Side-chain preferences of a nanobody directed at MraZ

A tryptophan, the only one at the binding site, marks a hydrophobic patch on the transcriptional regulator MraZ from Bacteroidota. Nearby lie a loop carrying threonine and phenylalanine and an arginine-rich helix. Here a nanobody (VHH) is varied against this surface, and each mutant is compared with the incumbent, the best design so far. All structures and binding effects described are computed predictions, not measurements.

Target sequence: MAHFLGECECKLDTKGRMVLPASLKKQMPEVEREGLVINRGLESHLVIYPRKEWDRIMDELSKLNTFEKKTREFVRKFMRGATELSLDSANRVLIPKALLEYANIDAEVVLASQFNKIELWAKDVYDAQWDDEGDDFAALAEEVMGNLKRRGDE

Starting nanobody: QVQLVESGGGLVQPGGSLRLSCVASGFSLSDFGGVSIGWFRQAPGKEREGLSLIFASRGGLTSYSDSVKGRFTISRDNAKNTVYLQMNSLKPEDTAVYYCVANLATDAADGEYWGQGTQVTVSS

This is the structural model for those sequences.
């Protein structure tokens, strides 16, 4: 099981192409052969999956009760605008314009590792998530550690 | 504009077979951005019941409801943009209007689309 590590800042060219950082490419040895899939995230970001991980997720989704309307609606929204990405000879991927607009991306992005996938954020949106972090994170850490002690009593 | 047109219904005796067809237009079954296409039915006075789906982006990953598994087979012909439902060992309780249903997630076609239905009647 591969878990991605690291965070990279990248820039898009005027056509929407981005060089896949060497640090991430090293973690995806099959990427030139198999490619990637990009889709919309649940927040204002995009998600990049190695092709094998995308295929595994699709297999799991096919096992849900897709005869139920809410399940079909979820699968449709999850797959909306999903696009195969291939590396060109300069190790670049072309990100569809509709997806860049969804995530409010102009030129500067952050690629943030998240377990088996990579989140792609507009840099200003990503940075804004951390503006309150000093005070909020300490409080969150105390709450989470306190909950762990209470759950240990159970 | 997305359209789904069913055909192949009719009257059949118990134990018999029918093959339904659903011709799709306005999208391609082979497009990566498709989600699923398949079959539902509705018997008189009953709620719609899902029967079988193909996940278009997965080259034929299929699902079946327990009520039809082993008797019904879904398949597709991408060149003809057509989905089929082969129905064997038909029973009177299979009598219903059968609908082709596509769940699409492309920029040009986003939503759930239903055909007009084709009647299947299983009676002696």
């Amino acid at each position: 099981m591969a878990h991605f590590l690291g965070e990279c800042e990248c820039k898009l060219d005027t056509k929407g192409r981005m060089v896949l950082p060497a640090s991430l490419k090293k973690q995806m040895p099959e990427v030139e052969r198999e490619g990637l899939v990009i889709n919309r995230g649940l927040e204002s970001h995009l998600v990049i999956y190695p092709r094998k991980e995308w295929d595994r997720i699709m297999d799991e989704l096919s096992k849900l009760n897709t005869f139920e309307k809410k399940t079909r609606e979820f699968v449709r929204k999850f797959m909306r605008g999903a696009t195969e990405l291939s590396l060109d000879s300069a190790n670049r991927v072309l990100i569809p314009k509709a997806l860049l607009e969804y995530a409010n991306i102009d030129a500067e992005v952050v690629l943030a590792s998240q377990f088996n996938k990579i989140e792609l954020w507009a840099k200003d949106v990503y940075d804004a998530q951390w503006d309150d972090e000093g005070d909020d994170f300490a409080a969150l850490a105390e709450e989470v550690m306190g909950n762990l002690k209470r759950r240990g009593d159970e | 504009q997305v359209q789904l047109v069913e055909s192949g219904g009719g009257l059949v005796q118990p134990g018999g077979s029918l093959r339904l067809s659903c011709v799709a237009s306005g999208f391609s079954l082979s497009d990566f951005g498709g989600v699923s296409i398949g079959w539902f039915r509705q018997a008189p006075g009953k709620e719609r019941e899902g029967l079988s789906l193909i996940f278009a982006s997965r080259g034929g990953l299929t699902s079946y409801s327990d009520s039809v598994k082993g008797r019904f087979t879904i398949s597709r012909d991408n060149a003809k943009n057509t989905v089929y439902l082969q129905m064997n060992s038909l029973k009177p309780e299979d009598t219903a209007v059968y609908y082709c249903v596509a769940n699409l997630a492309t920029d040009a076609a986003d939503g759930e689309y239903w055909g007009q239905g084709t009647q299947v009647t299983v009676s002696s």

Numbering is sequential along each chain and follows no antibody scheme. All mutations are in the nanobody. At the start, its CDR1 places Phe32 against target Trp54, its CDR2 lies along the stretch from target Asp59 to Phe67, and its CDR3 faces target Arg72, Arg76 and Arg80.

(1) The first mutant combines S36L in CDR1 with L104S in CDR3. Ser36 has no persistent contact with MraZ, and Leu104 only grazes target Arg76. The pair is favored by the calculation and becomes the incumbent. Leu36 now rests against target Thr66 and Arg72, while Ser104 remains peripheral. The added packing may help, but the gain cannot be assigned to either mutation alone.

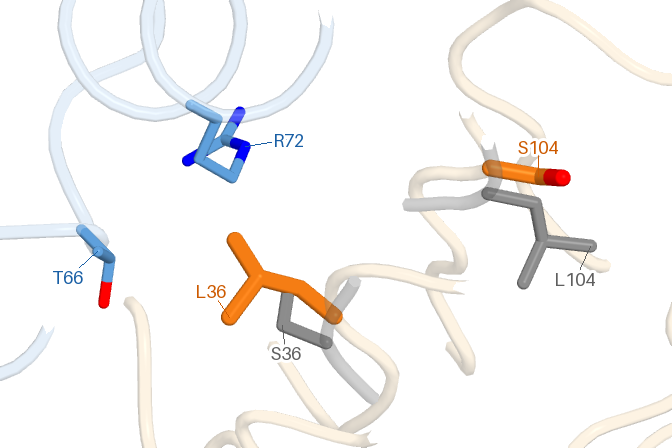
S36L and L104S with target Thr66 and Arg72, showing old side chains in gray, new ones in orange and target residues in blue. In every panel, a dashed line is a polar contact in that particular model; the text counts only contacts that most of the models share.

(2) L61R replaces a CDR2 leucine that scarcely reaches target Asp59 and Ser62. The mutation is predicted to be advantageous and is carried forward. Arg61 forms a salt bridge with target Asp59, hydrogen-bonds to Ser62 and lies against Ser62 and Lys63. The longer, polar side chain probably engages this helix well enough to outweigh the nearby positive charge of Lys63.

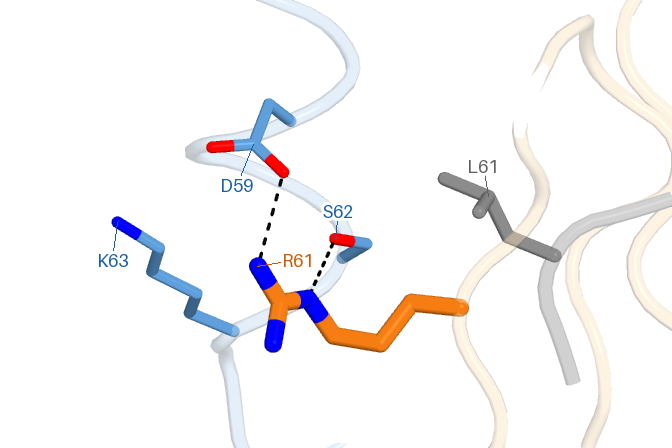
L61R with target Asp59, Ser62 and Lys63.

(3) In CDR3, D107E lengthens an acidic side chain that forms a salt bridge with target Arg40. The mutant ranks about level with the incumbent, which is retained. Glu107 holds no lasting contact with the target, suggesting that this salt bridge contributes little.

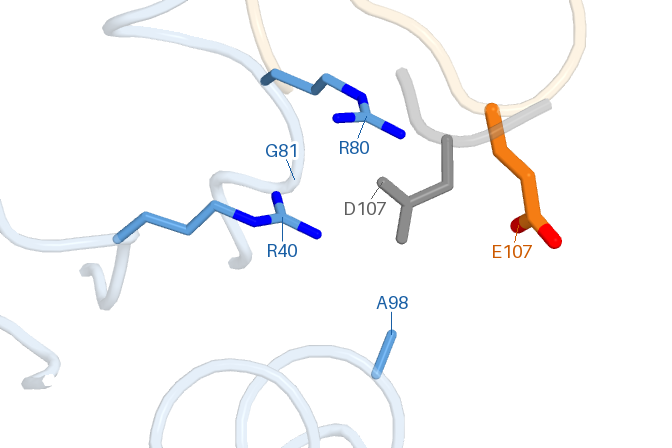
D107E with target Arg40, Arg80, Gly81 and Ala98.

(4) D110P removes another CDR3 carboxylate, which pairs with target Arg76 and Arg80. The change is predicted to be tolerated, without a gain, and is not kept. Pro110 has no stable partner, but nanobody Phe55, Arg61 and Ser65 gain packing against target Met79, Asp59 and Phe67, respectively. These contacts may compensate, or the lost ion pairs may be worth little, as is common where water competes for the charges.

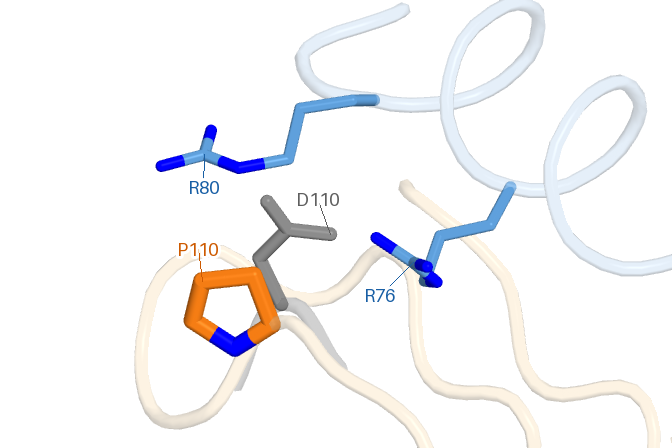
D110P with target Arg76 and Arg80.

(5) L53T and F55M alter CDR2 together. Leu53 lies against target Thr66 and Phe67, and Phe55 against the target's Leu61, Ser62 and Val75. This mutant ranks lower and is set aside. Thr53 keeps both neighbors and adds a hydrogen bond to Thr66, whereas Met55 trades the ring's partners for target Met79. Reduced hydrophobic coverage is a plausible cause, although the two mutations are not separated.

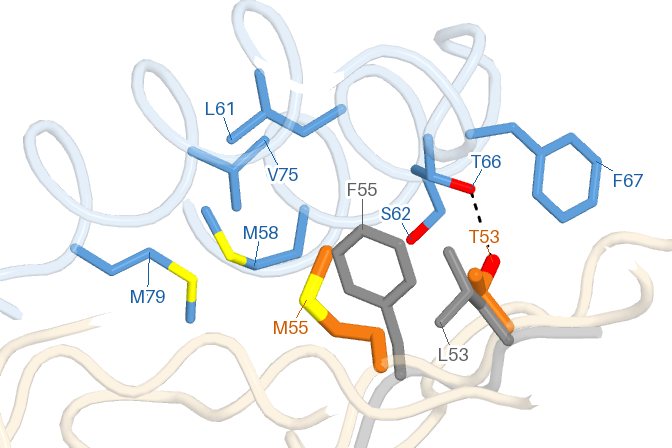
L53T and F55M with target Leu61, Ser62, Thr66, Phe67, Val75 and Met79.

(6) A105R enlarges a CDR3 alanine that nestles against target Arg76 and Met79 and shares a backbone hydrogen bond with Gly81. The calculation strongly disfavors it, so alanine stays. Arg105 hydrogen-bonds to the backbone of target Arg76 but brings its positive charge close to Arg76 and Arg80. The Gly81 bond disappears, as do the links from nanobody Asn103 to target Arg72 and from nanobody Asp110 to target Arg80. Bulk and repulsion probably combine to unseat the loop.

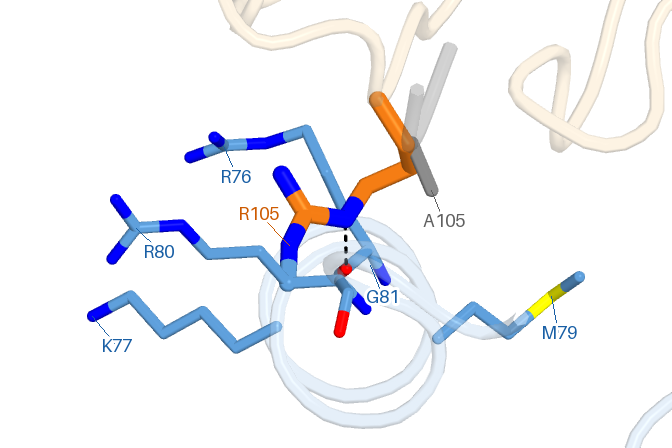
A105R with target Arg76, Lys77, Met79, Arg80 and Gly81.

(7) F32H and R61H introduce histidines into CDR1 and CDR2. Phe32 covers the patch formed by target Val37, Trp54, Ala82, Thr83 and Glu84, while Arg61 pairs with target Asp59. The combination is predicted to be damaging and is dropped. His32 merely brushes target Glu84, and His61 keeps contact with target Ser62 but lacks the salt bridge. A more polar ring may suit the Trp54 patch poorly, though either loss could explain the result.

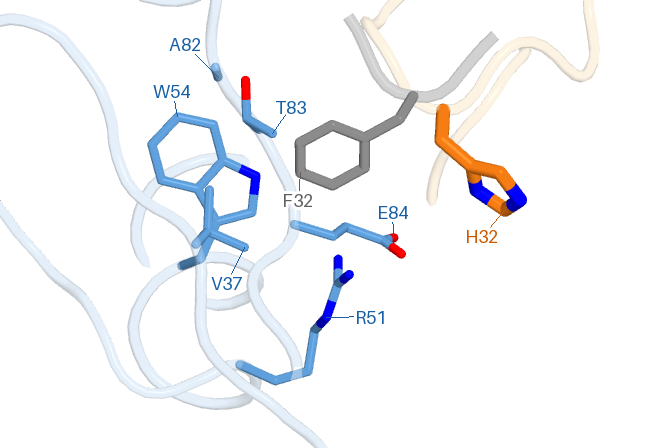
F32H with target Val37, Arg51, Trp54, Ala82, Thr83 and Glu84.

(8) D110I and E112R replace two CDR3 acids, the first paired with target Arg76 and Arg80 and the second with target Arg72. The mutant ranks far lower, and the incumbent stands. No reliable binding arrangement emerges, so new contacts cannot be described. Because Asp110 can be exchanged for proline without penalty, suspicion falls on the charge reversal beside Arg72, but an effect of the isoleucine is not excluded.

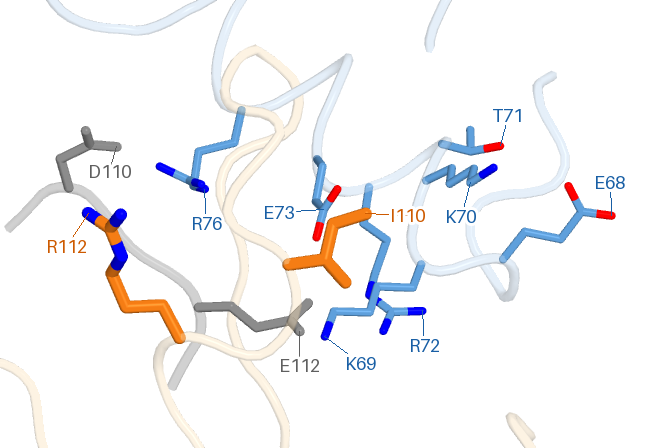
D110I and E112R, laid onto the earlier design's pose, with target residues including Arg72, Glu73 and Arg76.

(9) L36S returns a CDR1 position to serine, removing the leucine that touches target Thr66 and Arg72. The calculation is essentially indifferent, and Leu36 is retained. Ser36 makes no lasting contact, nanobody Phe55 loses target Leu61 and Val75, and the hydrogen bond from nanobody Asn103 to target Arg72 lapses. The leucine thus appears dispensable in this background, which cautions against crediting it with the first mutant's gain.

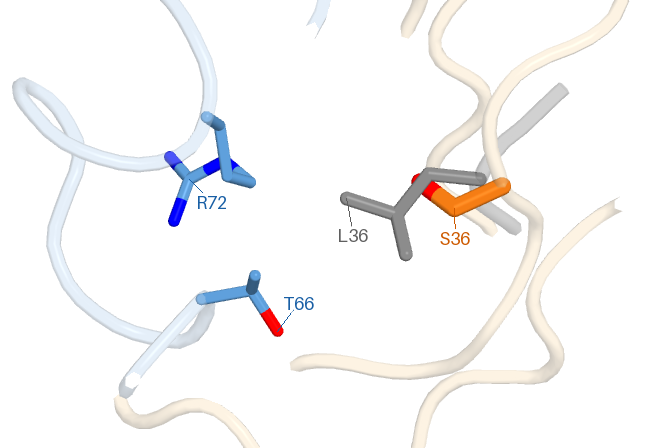
L36S with target Thr66 and Arg72.

(10) G111W and E112Y put aromatic side chains at adjacent CDR3 positions. Gly111 is in marginal contact with target Arg76, and Glu112 forms the salt bridge to target Arg72. Predicted to be severely damaging, the pair is discarded. The nanobody cannot be placed on the target with confidence. Loss of the charge pair, loss of glycine's flexibility and added bulk are all possible causes.

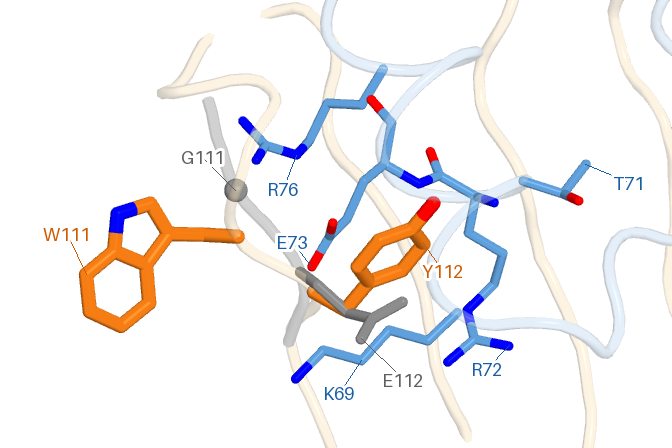
G111W and E112Y, laid onto the earlier design's pose, with target Lys69, Thr71, Arg72, Glu73 and Arg76.

(11) F32L and A105D change the CDR1 ring on the target's Trp54 patch and the CDR3 alanine beside target Arg76, Met79 and Gly81. This mutant is heavily disfavored and goes no further. Leu32 finds no steady partner, and Asp105 retains only Met79, without the backbone bond to Gly81. The new acid forms no salt bridge despite the neighboring arginines, which hints that fit matters more than charge at position 105. The missing ring may also share the blame.

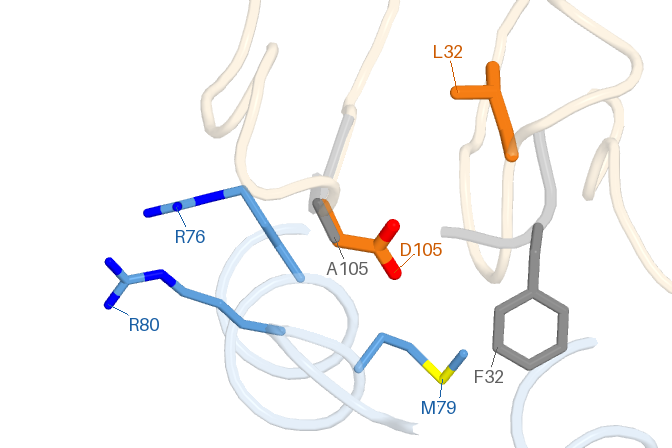
F32L and A105D with target Arg76, Met79 and Arg80, the old binder laid onto the new pose.

(12) R58L and R61W exchange two CDR2 arginines for hydrophobic residues. Arg58 sits near the like charge of target Arg51, and Arg61 engages target Asp59, Ser62 and Lys63. The ranking hardly moves, leaving the incumbent in place. The modelled nanobody nevertheless shifts: Leu58 takes over the Trp54 patch, and Phe32 moves toward target Gly81, Ala98 and Leu99. Trp61 spreads across a target surface that includes Met58, Leu61, Val75 and Met79. New hydrophobic packing apparently offsets the lost salt bridge.

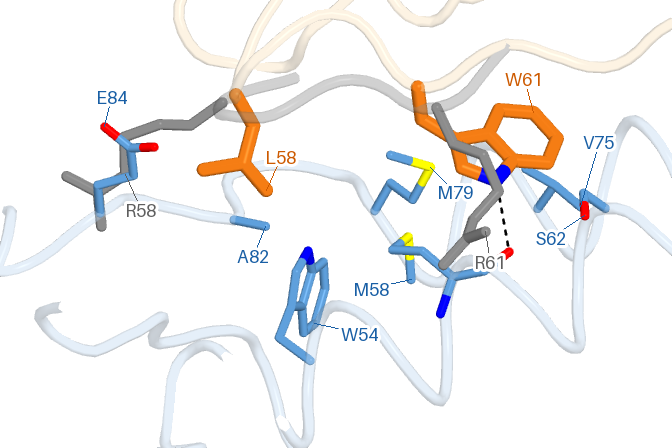
R58L and R61W with target residues including Trp54, Met58, Val75 and Met79, the old binder laid onto the new pose.

(13) F32P removes the CDR1 ring from the target's Trp54 patch, while S104T alters a CDR3 residue that only skims target Arg76. The mutant ranks lower and is not adopted. Pro32 has no persistent contact, and Thr104 is as peripheral as the serine. Loss of the ring's packing, perhaps with a more constrained backbone, is the likelier explanation.

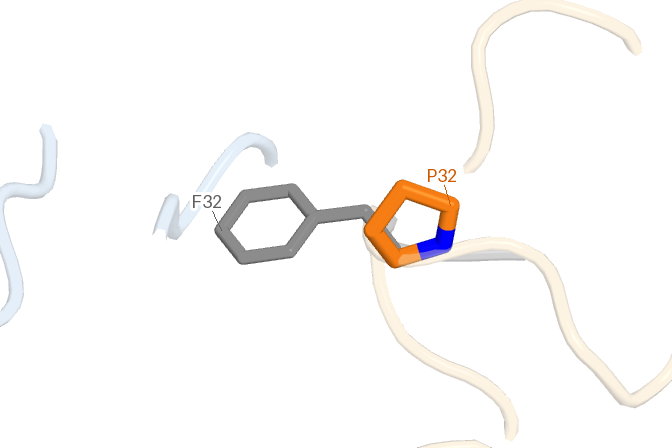
F32P, the old binder laid onto the new pose, with no target residue close enough to be drawn.

(14) G34V adds a side chain in CDR1, and S104L restores the starting leucine in CDR3. Gly34 and Ser104 make only glancing contact with target Met79 and Arg76, respectively. The calculation favors this mutant, which becomes the incumbent. Val34 and Leu104 touch the same residues just as lightly, so the contacts do not explain the gain.

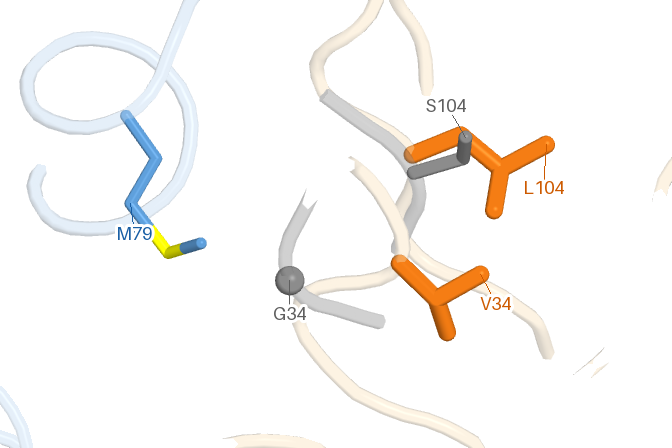
G34V and S104L with target Met79.

(15) A105L and E112Q both fall in CDR3, where Ala105 sits against target Arg76, Met79 and Gly81, and Glu112 pairs with target Arg72. The mutant ranks far below the new incumbent and is rejected. Leu105 contacts target Arg76, Met79 and Arg80 but lacks the backbone bond to Gly81, while Gln112 hardly reaches Arg72. Nanobody Val35, Leu36 and Asn103 also lose some packing. Crowding at one position and neutralization at the other may both contribute.

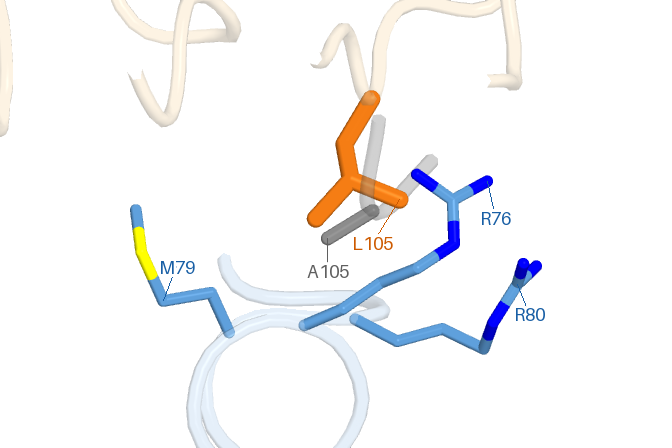
A105L with target Arg76, Met79 and Arg80.

(16) E112M changes only the CDR3 glutamate that pairs with target Arg72. It is predicted to be damaging, and the glutamate is kept. Met112 makes little contact with Arg72, and the hydrogen bonds from nanobody Asn103 and Ala105 to the target backbone are lost, although Ala108 of the nanobody gains one to target Arg76. This single mutation suggests that the carboxylate matters both as a charge partner and as an aid to positioning CDR3.

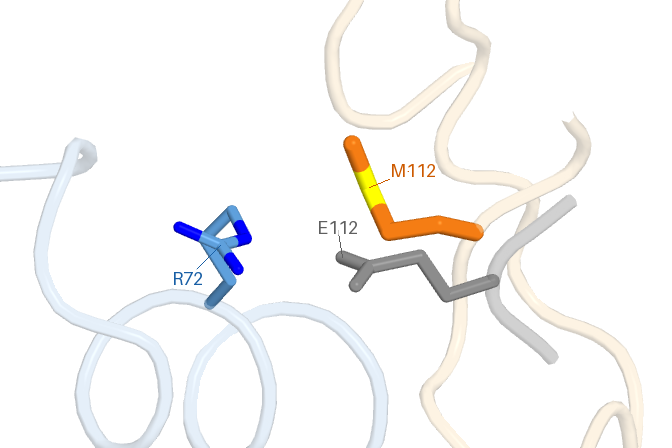
E112M with target Arg72.

(17) F55L shrinks the CDR2 side chain that lies against the target's Met58, Leu61, Ser62 and Val75. The mutation is disfavored by the calculation and is not carried forward. Leu55 keeps the other neighbors but no longer reaches Val75. Nanobody Leu36, Ser63 and Asn103 also lose contacts with target Thr66, Phe67 and Arg72, respectively. As methionine also misses Val75, the reach of the aromatic ring probably matters beyond hydrophobicity alone.

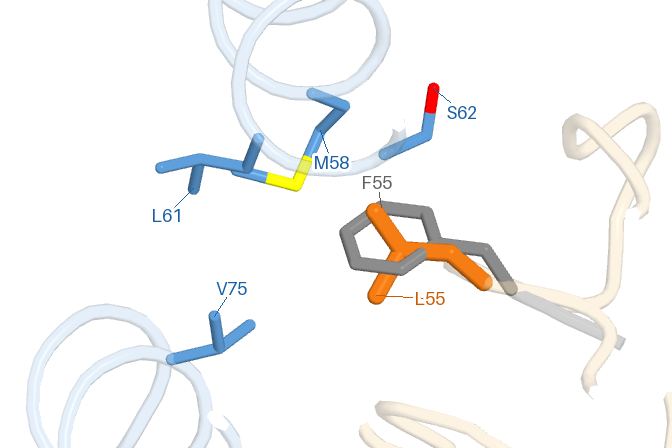
F55L with target Met58, Leu61, Ser62 and Val75.

The best design overall is mutant 14, which differs from the start by G34V, S36L and L61R. It ranks far higher than the starting nanobody, and its interface is predicted with moderate confidence.

Final nanobody: QVQLVESGGGLVQPGGSLRLSCVASGFSLSDFGVVLIGWFRQAPGKEREGLSLIFASRGGRTSYSDSVKGRFTISRDNAKNTVYLQMNSLKPEDTAVYYCVANLATDAADGEYWGQGTQVTVSS

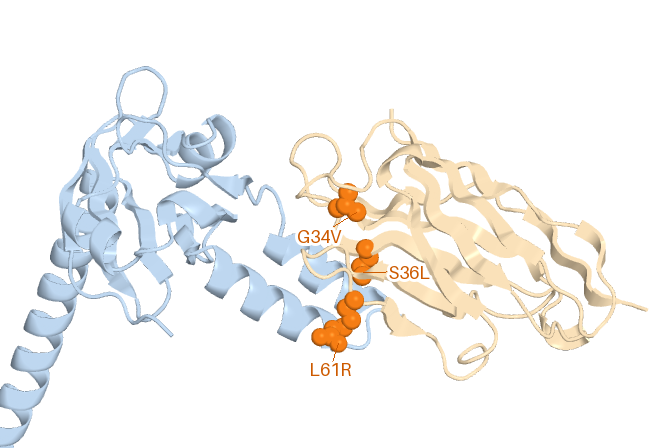
The whole final complex, with MraZ in pale blue, the nanobody in pale orange and the side chains that differ from the start as orange spheres.

Against this face of MraZ, the predictions favor hydrophobic coverage combined with a few well-placed charges. In the nanobody, position 55 prefers an aromatic ring that spans from target Met58 to Val75. Phenylalanine appears to suit position 32, over target Trp54, although every replacement there comes with a second mutation. Nanobody Val35 and Leu53 supply further packing, but their separate contributions are untested. At position 61, arginine reaching target Asp59 and Ser62 is preferred to leucine, and tryptophan is tolerated alongside R58L in a shifted pose. Nanobody Val34 and Leu104 are favored as a pair, for reasons the contacts leave open.

In CDR3, the predictions favor an acid at position 112, facing target Arg72, and a small residue at position 105 that lets the backbone bond to target Gly81. The salt bridges of nanobody Asp107 and Asp110, like the packing of Leu36, appear individually dispensable. The changes to avoid are larger side chains at position 105, loss or reversal of the charge at position 112, and smaller or more polar substitutes for Phe32 and Phe55.